# Mutations in a minibinder against Helicobacter DsbA

The surface covered by the starting binder centred on a hydrophobic patch of proline, phenylalanine and tyrosine, rimmed by lysines and an arginine. It belonged to the thiol:disulfide interchange protein DsbA from Helicobacter. All structures were computed rather than measured, and the effect of each mutation was judged by comparing predicted interfaces.

Target sequence: MLFSSALAQAQMQAQIAEGEDYITLQEPLPNAQNTLIEVYSYACPFCYKYSKILPQVIENLPQGMVFKPYHLEQKGSYGKSANLVFAALITIDENKGVDINDEKLSAFQKAKRAYFDEYHMKKNRWKNGADEAGFVQSGLKAAGVSDEEYRLALEQPRAKELLKEWGSSYKIALVQGIPAFVVNGKYLIKTNAIKSIEDLSAKIKELAEK

Starting binder, 76 residues: NRIPTIAEVFLADFDTLEEAYDFMEDVVDDYVNGDGGDGDLPFYSKEAARALFEKFRAAHEAGDADRFQELFSDLM

Here is the predicted structure of the unmutated complex.
Amino acid sequence: MLFSSALAQAQMQAQIAEGEDYITLQEPLPNAQNTLIEVYSYACPFCYKYSKILPQVIENLPQGMVFKPYHLEQKGSYGKSANLVFAALITIDENKGVDINDEKLSAFQKAKRAYFDEYHMKKNRWKNGADEAGFVQSGLKAAGVSDEEYRLALEQPRAKELLKEWGSSYKIALVQGIPAFVVNGKYLIKTNAIKSIEDLSAKIKELAEK
Amino acid sequence: NRIPTIAEVFLADFDTLEEAYDFMEDVVDDYVNGDGGDGDLPFYSKEAARALFEKFRAAHEAGDADRFQELFSDLM
């Protein structure tokens, strides 16, 4: 009774206030109802830290809500190359019926983890823009995907659709930086107001109902 | 059994204080000198970011893990 009462009271008193806890986007993102979008970059240090708790956030999403990763091409020397690698790998995962959120099976997740570790832990910069081939190969090797599979996936309509969708990432990143969490394509969560993983999940649930 | 903060969860992922310090050096360097905009420190001026990093450096040089954790939690 006391534990249940205290937890319920904490959730009730985590009042969601526009301006304090979230920002309402002036132009809603298209095709984003019932989604949680994360705008992130492989070169973003806090995106790296958030990536480690993201599976718990995704597991706690309201039923029917879909997580969408939006890679920002404007950050880091290889932002555009990372977009191509990730779009191809997500396409490959989907063609095989693999959940792109499955950290063991997803080619996308394997490449994303590898880029995060290489950039932030190992301080690999792939010669600061002068080694695009090495950057691309690092992701494909981690994913277990051949050059041929990569190139074929990039030609598929799904990969082109993903790249187009991620074109909205820049305008979101300009509001408060990244990582940026957007609920229903409308409500940008203020990351400096997030108190815990549980608080983030509760804010997502509340905003999902708006 | 207190619910850990985001900062506590992130710090627990580092094996050593040196790893946590290297991470913060990258955060500040990326913000001050990076080519990707206002990523991880959107509410700090470049001068404030440098001053914050000097506090992290001092805690690291002293081996003061508790002070480092305070600074990291305050940043979050």

Binder Phe10 in helix 1, Phe23 and Val27 in helix 2, and Phe72 in helix 4 gathered around target Phe46. At the rim, binder Asp13, Asp26 and Asp30 formed salt bridges with the target's basic side chains. Each variant was made from the best design so far, called the incumbent, and compared with it.

## 1. Phe23 to Tyr

Phe23 to Tyr versus the incumbent gave a large advantage in predicted binding to the incumbent. Binder Phe23, in helix 2, had rested against target Pro45, Phe46 and Lys49. The variant could not be placed reliably on the target, so its contacts were unknown. Tyrosine adds only a hydroxyl, which suggested that this site lacked either the room or a hydrogen-bond partner for one. Phe23 was kept.

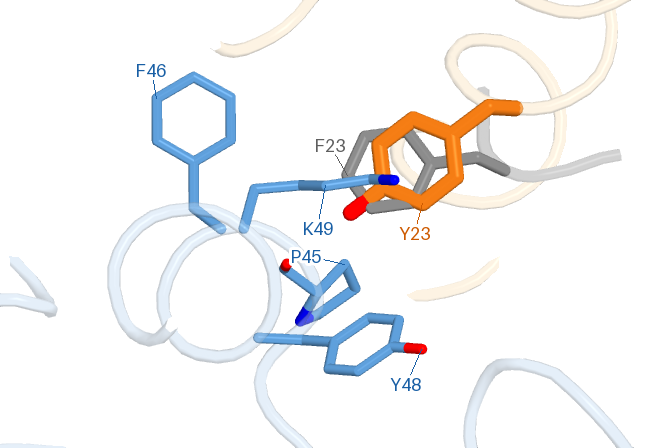
Binder Phe23 to Tyr, with the old side chain in gray, the new one in orange, and target Pro45, Phe46, Tyr48 and Lys49 in blue. In every panel, a dashed line is a polar contact in that particular model; only those that persist from model to model count as bonds in the text.

## 2. Pro42 to Asn and Phe72 to Val

With Pro42 to Asn and Phe72 to Val, the binder was predicted to hold the target less tightly. Binder loop position 42 had no consistent target contact with either side chain. Phe72 had reached target Phe46 from helix 4, whereas the shorter valine made no lasting contact. The binder shifted, and its Asp13 lost a salt bridge to target Lys52. Lost aromatic packing was the likelier cause, although removing a proline could also have loosened the loop. Neither mutation was kept.

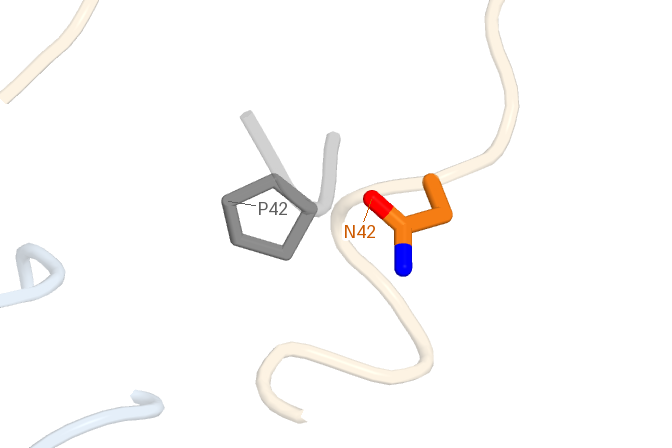
Binder Pro42 to Asn, with the old binder laid onto the new pose and no target residue near enough to draw.

## 3. Ile6 to Trp and Asp30 to Gln

After Ile6 to Trp and Asp30 to Gln, the modelled interface was far less stable. Binder Ile6 in helix 1 had touched target Ser196, and binder Asp30 in helix 2 had paired with target Lys75. No dependable arrangement emerged for the variant. The bulky indole may have crowded the edge of the site, and neutral glutamine could not preserve a salt bridge, but the two effects could not be separated. The starting design remained the incumbent.

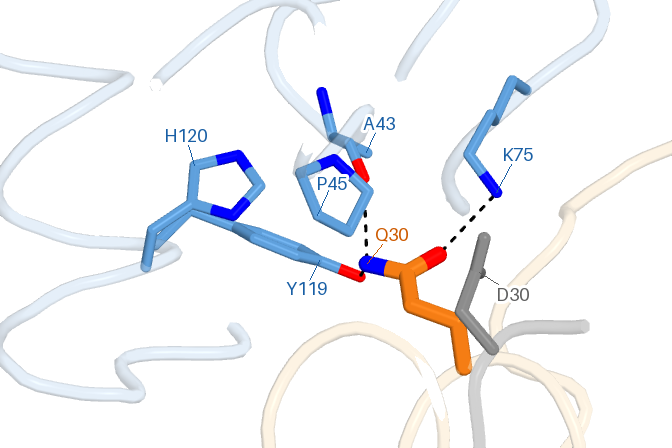
Binder Asp30 to Gln, with target Ala43, Pro45, Lys75, Tyr119 and His120.

## 4. Asp30 to Gln and Phe72 to Asp

Asp30 to Gln with Phe72 to Asp, set against the incumbent, left the incumbent far ahead in predicted binding. These mutations removed the charge facing target Lys75 and replaced a ring beside target Phe46 with a carboxylate, which is costly to bury. The variant's position was too uncertain to read contacts from. Asp30 to Gln was never tested alone, so its share of the loss stayed unknown. Both mutations were dropped.

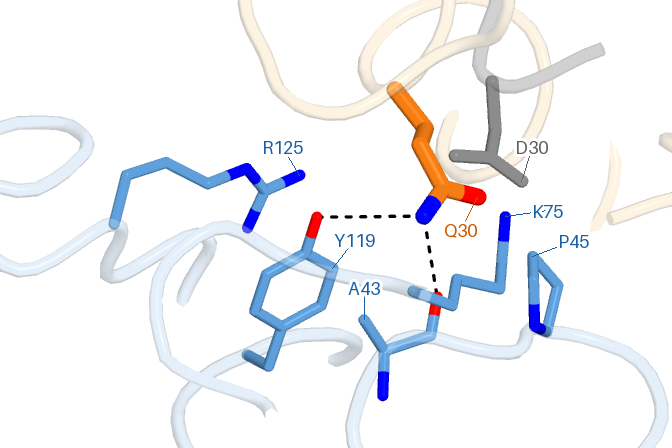
Binder Asp30 to Gln, with target Ala43, Pro45, Lys75, Tyr119 and Arg125.

## 5. Asp38 to Val

With Asp38 to Val, the binder appeared in the prediction to bind far more tightly. Binder Asp38, in the loop after helix 2, had made no regular contact, but valine settled against target Tyr170 and Ala173. The binder moved, its Asp35 hydrogen-bonding to the backbone of target Gly76 and its Leu41 meeting target Phe46, while its Phe10 left target Ile53. Removing a strongly hydrated carboxylate plausibly let the loop approach this largely nonpolar surface. The variant became the incumbent.

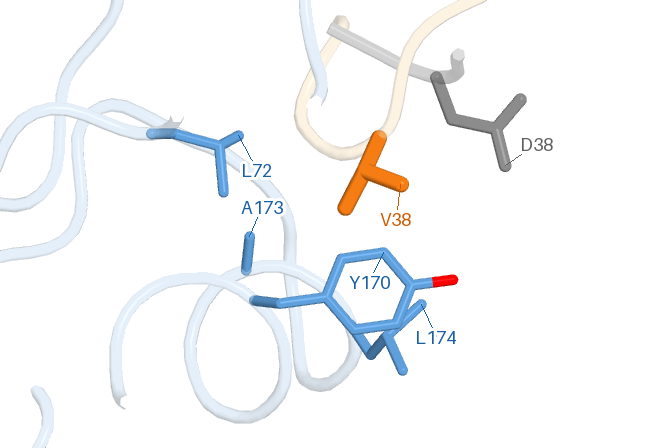
Binder Asp38 to Val, with the old binder laid onto the new pose beside target Leu72, Tyr170, Ala173 and Leu174.

## 6. Asp26 to Trp and Val38 to Asp

The interface after Asp26 to Trp and Val38 to Asp was predicted to be much less stable. Binder Asp26 in helix 2 had formed salt bridges with target Lys123 and Arg125. Tryptophan lay against both, and against target Pro45 and Tyr119, but offered no opposing charge. The restored binder Asp38 left target Tyr170 and Ala173 and only grazed Gln74 and Lys80. In the shifted complex, binder Phe10 and Phe23 lost target Phe46. Reversing the previous gain could have explained the loss by itself, so the tryptophan's effect was unresolved. The incumbent kept Asp26 and Val38.

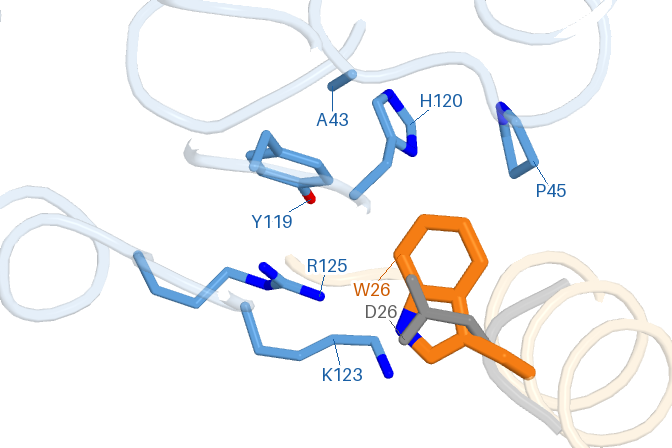
Binder Asp26 to Trp, with target Pro45, Tyr119, His120, Lys123 and Arg125.

## 7. Pro4 to His and Val9 to Phe

Pro4 to His with Val9 to Phe, compared with the incumbent, was at a large disadvantage in computed binding. Binder Pro4, just before helix 1, had brushed target Lys195 and Ser196, and histidine found no stable partner. Binder Val9 in that helix had sat against target Ile197, whereas phenylalanine only skimmed target Phe46, Tyr50, Thr191 and Ile194. Binder Ile6 lost its backbone hydrogen bond to target Lys195, and binder Asp13 its salt bridge to target Lys49. The larger ring may have displaced the helix, though the proline's loss could have contributed. Neither mutation was retained.

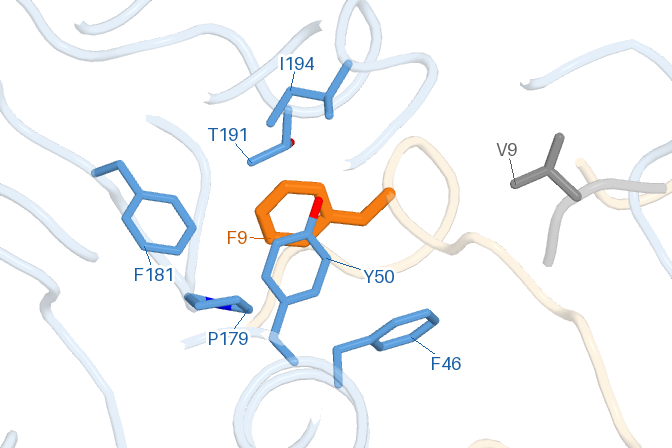
Binder Val9 to Phe, with the old binder laid onto the new pose near target Phe46, Tyr50, Thr191 and Ile194.

## 8. Asp40 to Tyr

With Asp40 to Tyr, the binder was expected to bind more tightly. This binder loop position gave up a salt bridge with target Lys75 for a faint contact with target Ile178. Elsewhere, binder Ile3 and Asp30 gained packing against target Glu198 and Pro45, respectively, while other contacts lapsed, including the salt bridge from binder Asp26 to target Arg125. This mixed exchange did not clearly explain the gain. Tyr40 was carried forward.

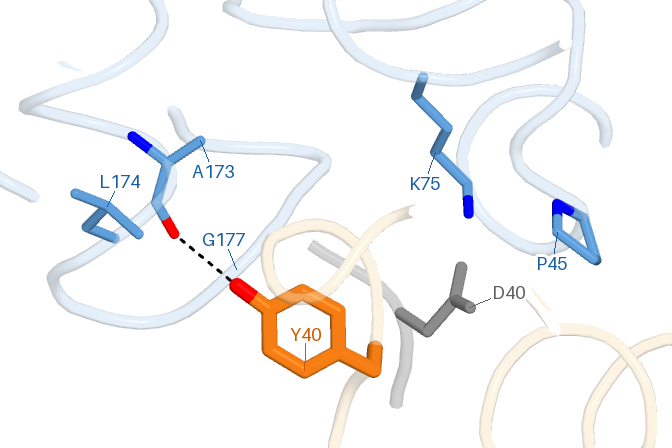
Binder Asp40 to Tyr, with target Pro45, Lys75, Ala173, Leu174 and Gly177.

## 9. Val38 to Ser and Gly39 to Ala

After Val38 to Ser and Gly39 to Ala, the computed interface was more stable. Binder Val38 had been lying against target Ala173 and Leu174, and serine only lightly touched target Phe46 and Gln176 to Ile178. Binder Gly39 had hardly engaged the target, but alanine packed against target Ile178 and Thr191 and made a main-chain hydrogen bond with Ile178. Binder Gly37 also bonded to that backbone, and binder Tyr40 gained a hydrogen bond to target Tyr50.

Alanine restricts backbone freedom, which may have helped the loop pair with the target, although neither mutation was isolated. A hydrophobic residue at 38 was evidently dispensable in this setting. Both mutations entered the incumbent.

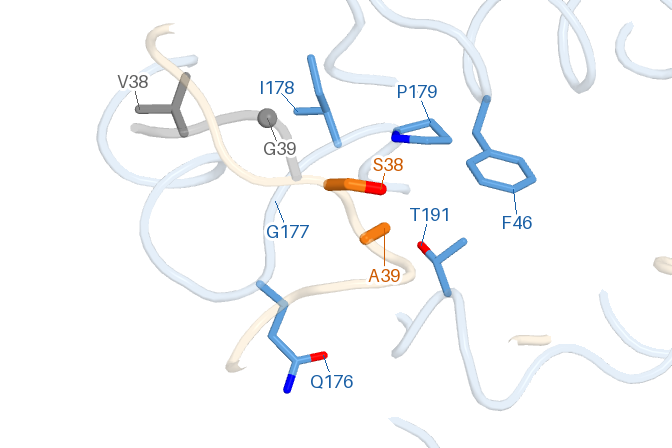
Binder Val38 to Ser and Gly39 to Ala, with the old binder laid onto the new pose beside target Phe46, Gln176, Ile178 and Thr191.

## 10. Phe10 to Glu and Gly37 to Ile

Between the incumbent and Phe10 to Glu with Gly37 to Ile, predicted binding strongly favored the incumbent. Binder Phe10 in helix 1 had covered target Phe46, Lys49 and Tyr50, and glutamate held none of them. In the loop, binder Ile37 kept the backbone bond to target Ile178 and added packing there and on Leu72, Gln74 and Lys75. The binder shifted, its Ile6 parting from target Lys195. Losing a central aromatic ring probably outweighed the added packing, though the branched isoleucine could also have strained the loop. Both mutations were discarded.

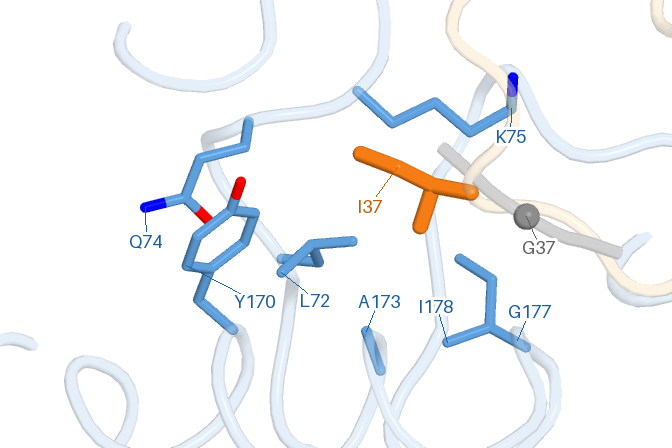
Binder Gly37 to Ile, with target Leu72, Gln74, Lys75 and Ile178.

## 11. Asp13 to Ile and Gly36 to Glu

With Asp13 to Ile and Gly36 to Glu, the binder was predicted to bind far less tightly. Binder Asp13 in helix 1 had bridged target Lys49 and Lys52, and the backbone of binder Gly36 had hydrogen-bonded to target Lys75. The variant yielded no trustworthy complex. Isoleucine removed a complementary charge, and glutamate may have disfavored a loop shape open to glycine, so either could have been responsible. The incumbent stood.

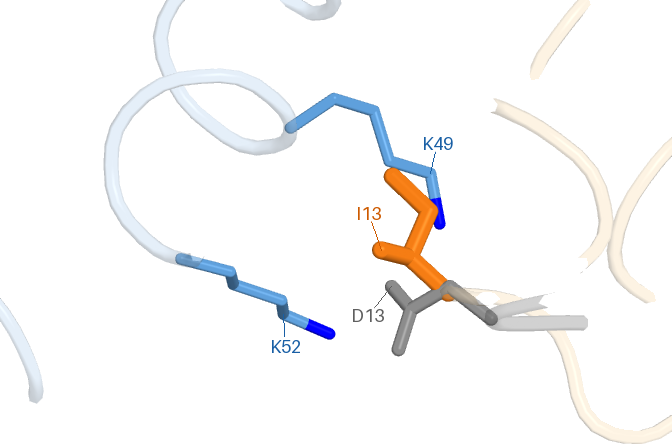
Binder Asp13 to Ile, with the variant laid onto the earlier design's pose beside target Lys49 and Lys52.

## 12. Lys55 to Asp and His60 to Glu

The modelled interface after Lys55 to Asp and His60 to Glu was much less stable. Both positions lay in binder helix 3 and had no persistent target contact before or after, so direct contacts did not explain the result. The binder nevertheless moved, its Ile3 leaving target Glu198 and its Ile6 leaving target Lys195. Extra negative charge may have unsettled an already acidic fold. Lys55 and His60 stayed.

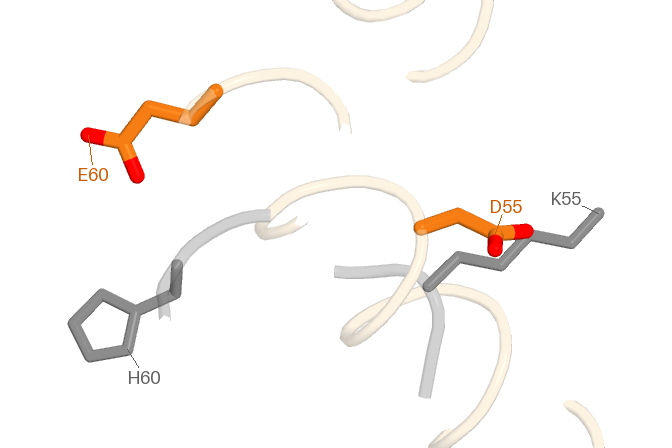
Binder Lys55 to Asp and His60 to Glu, with no target residue close enough to show.

## 13. Pro42 to Asp and Phe43 to Asn

Pro42 to Asp with Phe43 to Asn, versus the incumbent, gave the advantage in predicted binding to the variant. Binder Asp42 leaned on target Gln176 as the proline had, and binder Asn43 just reached target Asn192, where phenylalanine had made no regular contact. Earlier in the loop, binder Asp35 gained packing on target Gln74 and a backbone hydrogen bond to Lys75, while binder Gly36 and Gly37 lost their bonds to target Lys75 and Ile178, respectively. The benefit may have come from the loop resettling, and belonged to the pair. Both mutations were carried forward.

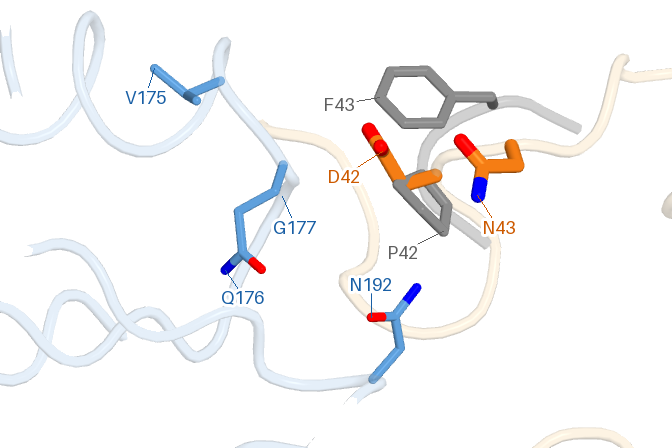
Binder Pro42 to Asp and Phe43 to Asn, with target Val175, Gln176, Gly177 and Asn192.

## 14. Gly37 to Phe

With Gly37 to Phe, the binder was computed to bind about as tightly as before. Binder Gly37 had offered a backbone hydrogen bond to target Lys75. Phenylalanine spread across target Leu72, Gln74, Lys75, Tyr170, Ala173 and Leu174, and its backbone bonded to Ile178. Binder Asp30, however, lost its packing on target Lys75, and binder Asp35 rearranged its contacts. These adjustments may have offset the newly buried surface. The incumbent kept Gly37.

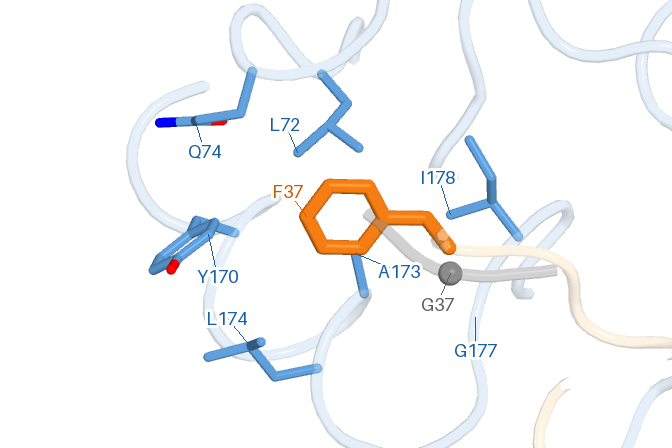
Binder Gly37 to Phe, with target Leu72, Gln74, Tyr170, Ala173, Leu174 and Ile178.

## 15. Tyr40 to Ile

After Tyr40 to Ile, the predicted interface was about as stable as before. Binder Tyr40 had reached from the loop to target Phe46, Tyr50, Thr191 and Asn192, with a hydrogen bond to Tyr50. Isoleucine retained only the Phe46 contact, while binder Ala39 gained packing on target Gln176 and Pro179. Since tyrosine had outranked aspartate and isoleucine matched tyrosine, an uncharged, largely hydrophobic side chain seemed to matter more than the hydroxyl. Tyr40 was retained.

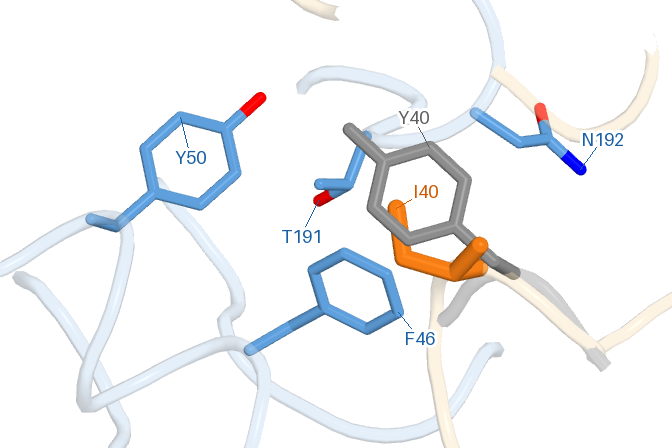
Binder Tyr40 to Ile, with target Phe46, Tyr50, Thr191 and Asn192.

## The resulting design

Variant 13 was the best overall and far exceeded the start in predicted binding, with a confidently modelled interface. It differed from the start by Asp38 to Ser, Gly39 to Ala, Asp40 to Tyr, Pro42 to Asp and Phe43 to Asn, all in the loop after helix 2.

Final sequence: NRIPTIAEVFLADFDTLEEAYDFMEDVVDDYVNGDGGSAYLDNYSKEAARALFEKFRAAHEAGDADRFQELFSDLM

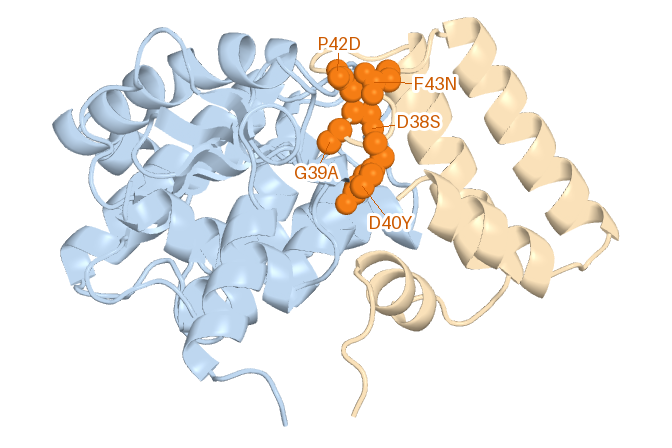
The whole final complex, with the target in pale blue, the binder in pale orange, and side chains that differ from the start as orange spheres.

## What the target wants from a binder

The predictions favored hydrophobic cover over target Pro45, Phe46 and Tyr50, supplied by binder Phe10, Phe23, Val27 and Phe72. At position 23, even an added hydroxyl was costly. Around this core they favored designs that kept acids facing the basic rim: binder Asp13 at target Lys49 and Lys52, Asp26 at Lys123 and Arg125, and Asp30 at Lys75. Apart from Phe23, support for these positions came from contacts or paired mutations.

In the binder loop, the predictions favored valine or serine over aspartate at 38, and tyrosine or isoleucine at 40. The serine came together with Ala39, whose backbone paired with target Ile178, and the polar Asp42 and Asn43 also helped as a pair. Extra bulk at 37 brought no predicted gain. The computed rankings argued against polar or shortened side chains in the aromatic core and against acids at 38 and 40. More tentatively, they argued against large rings at binder positions 6 and 9, removal of the rim acids, and added negative charge in helix 3.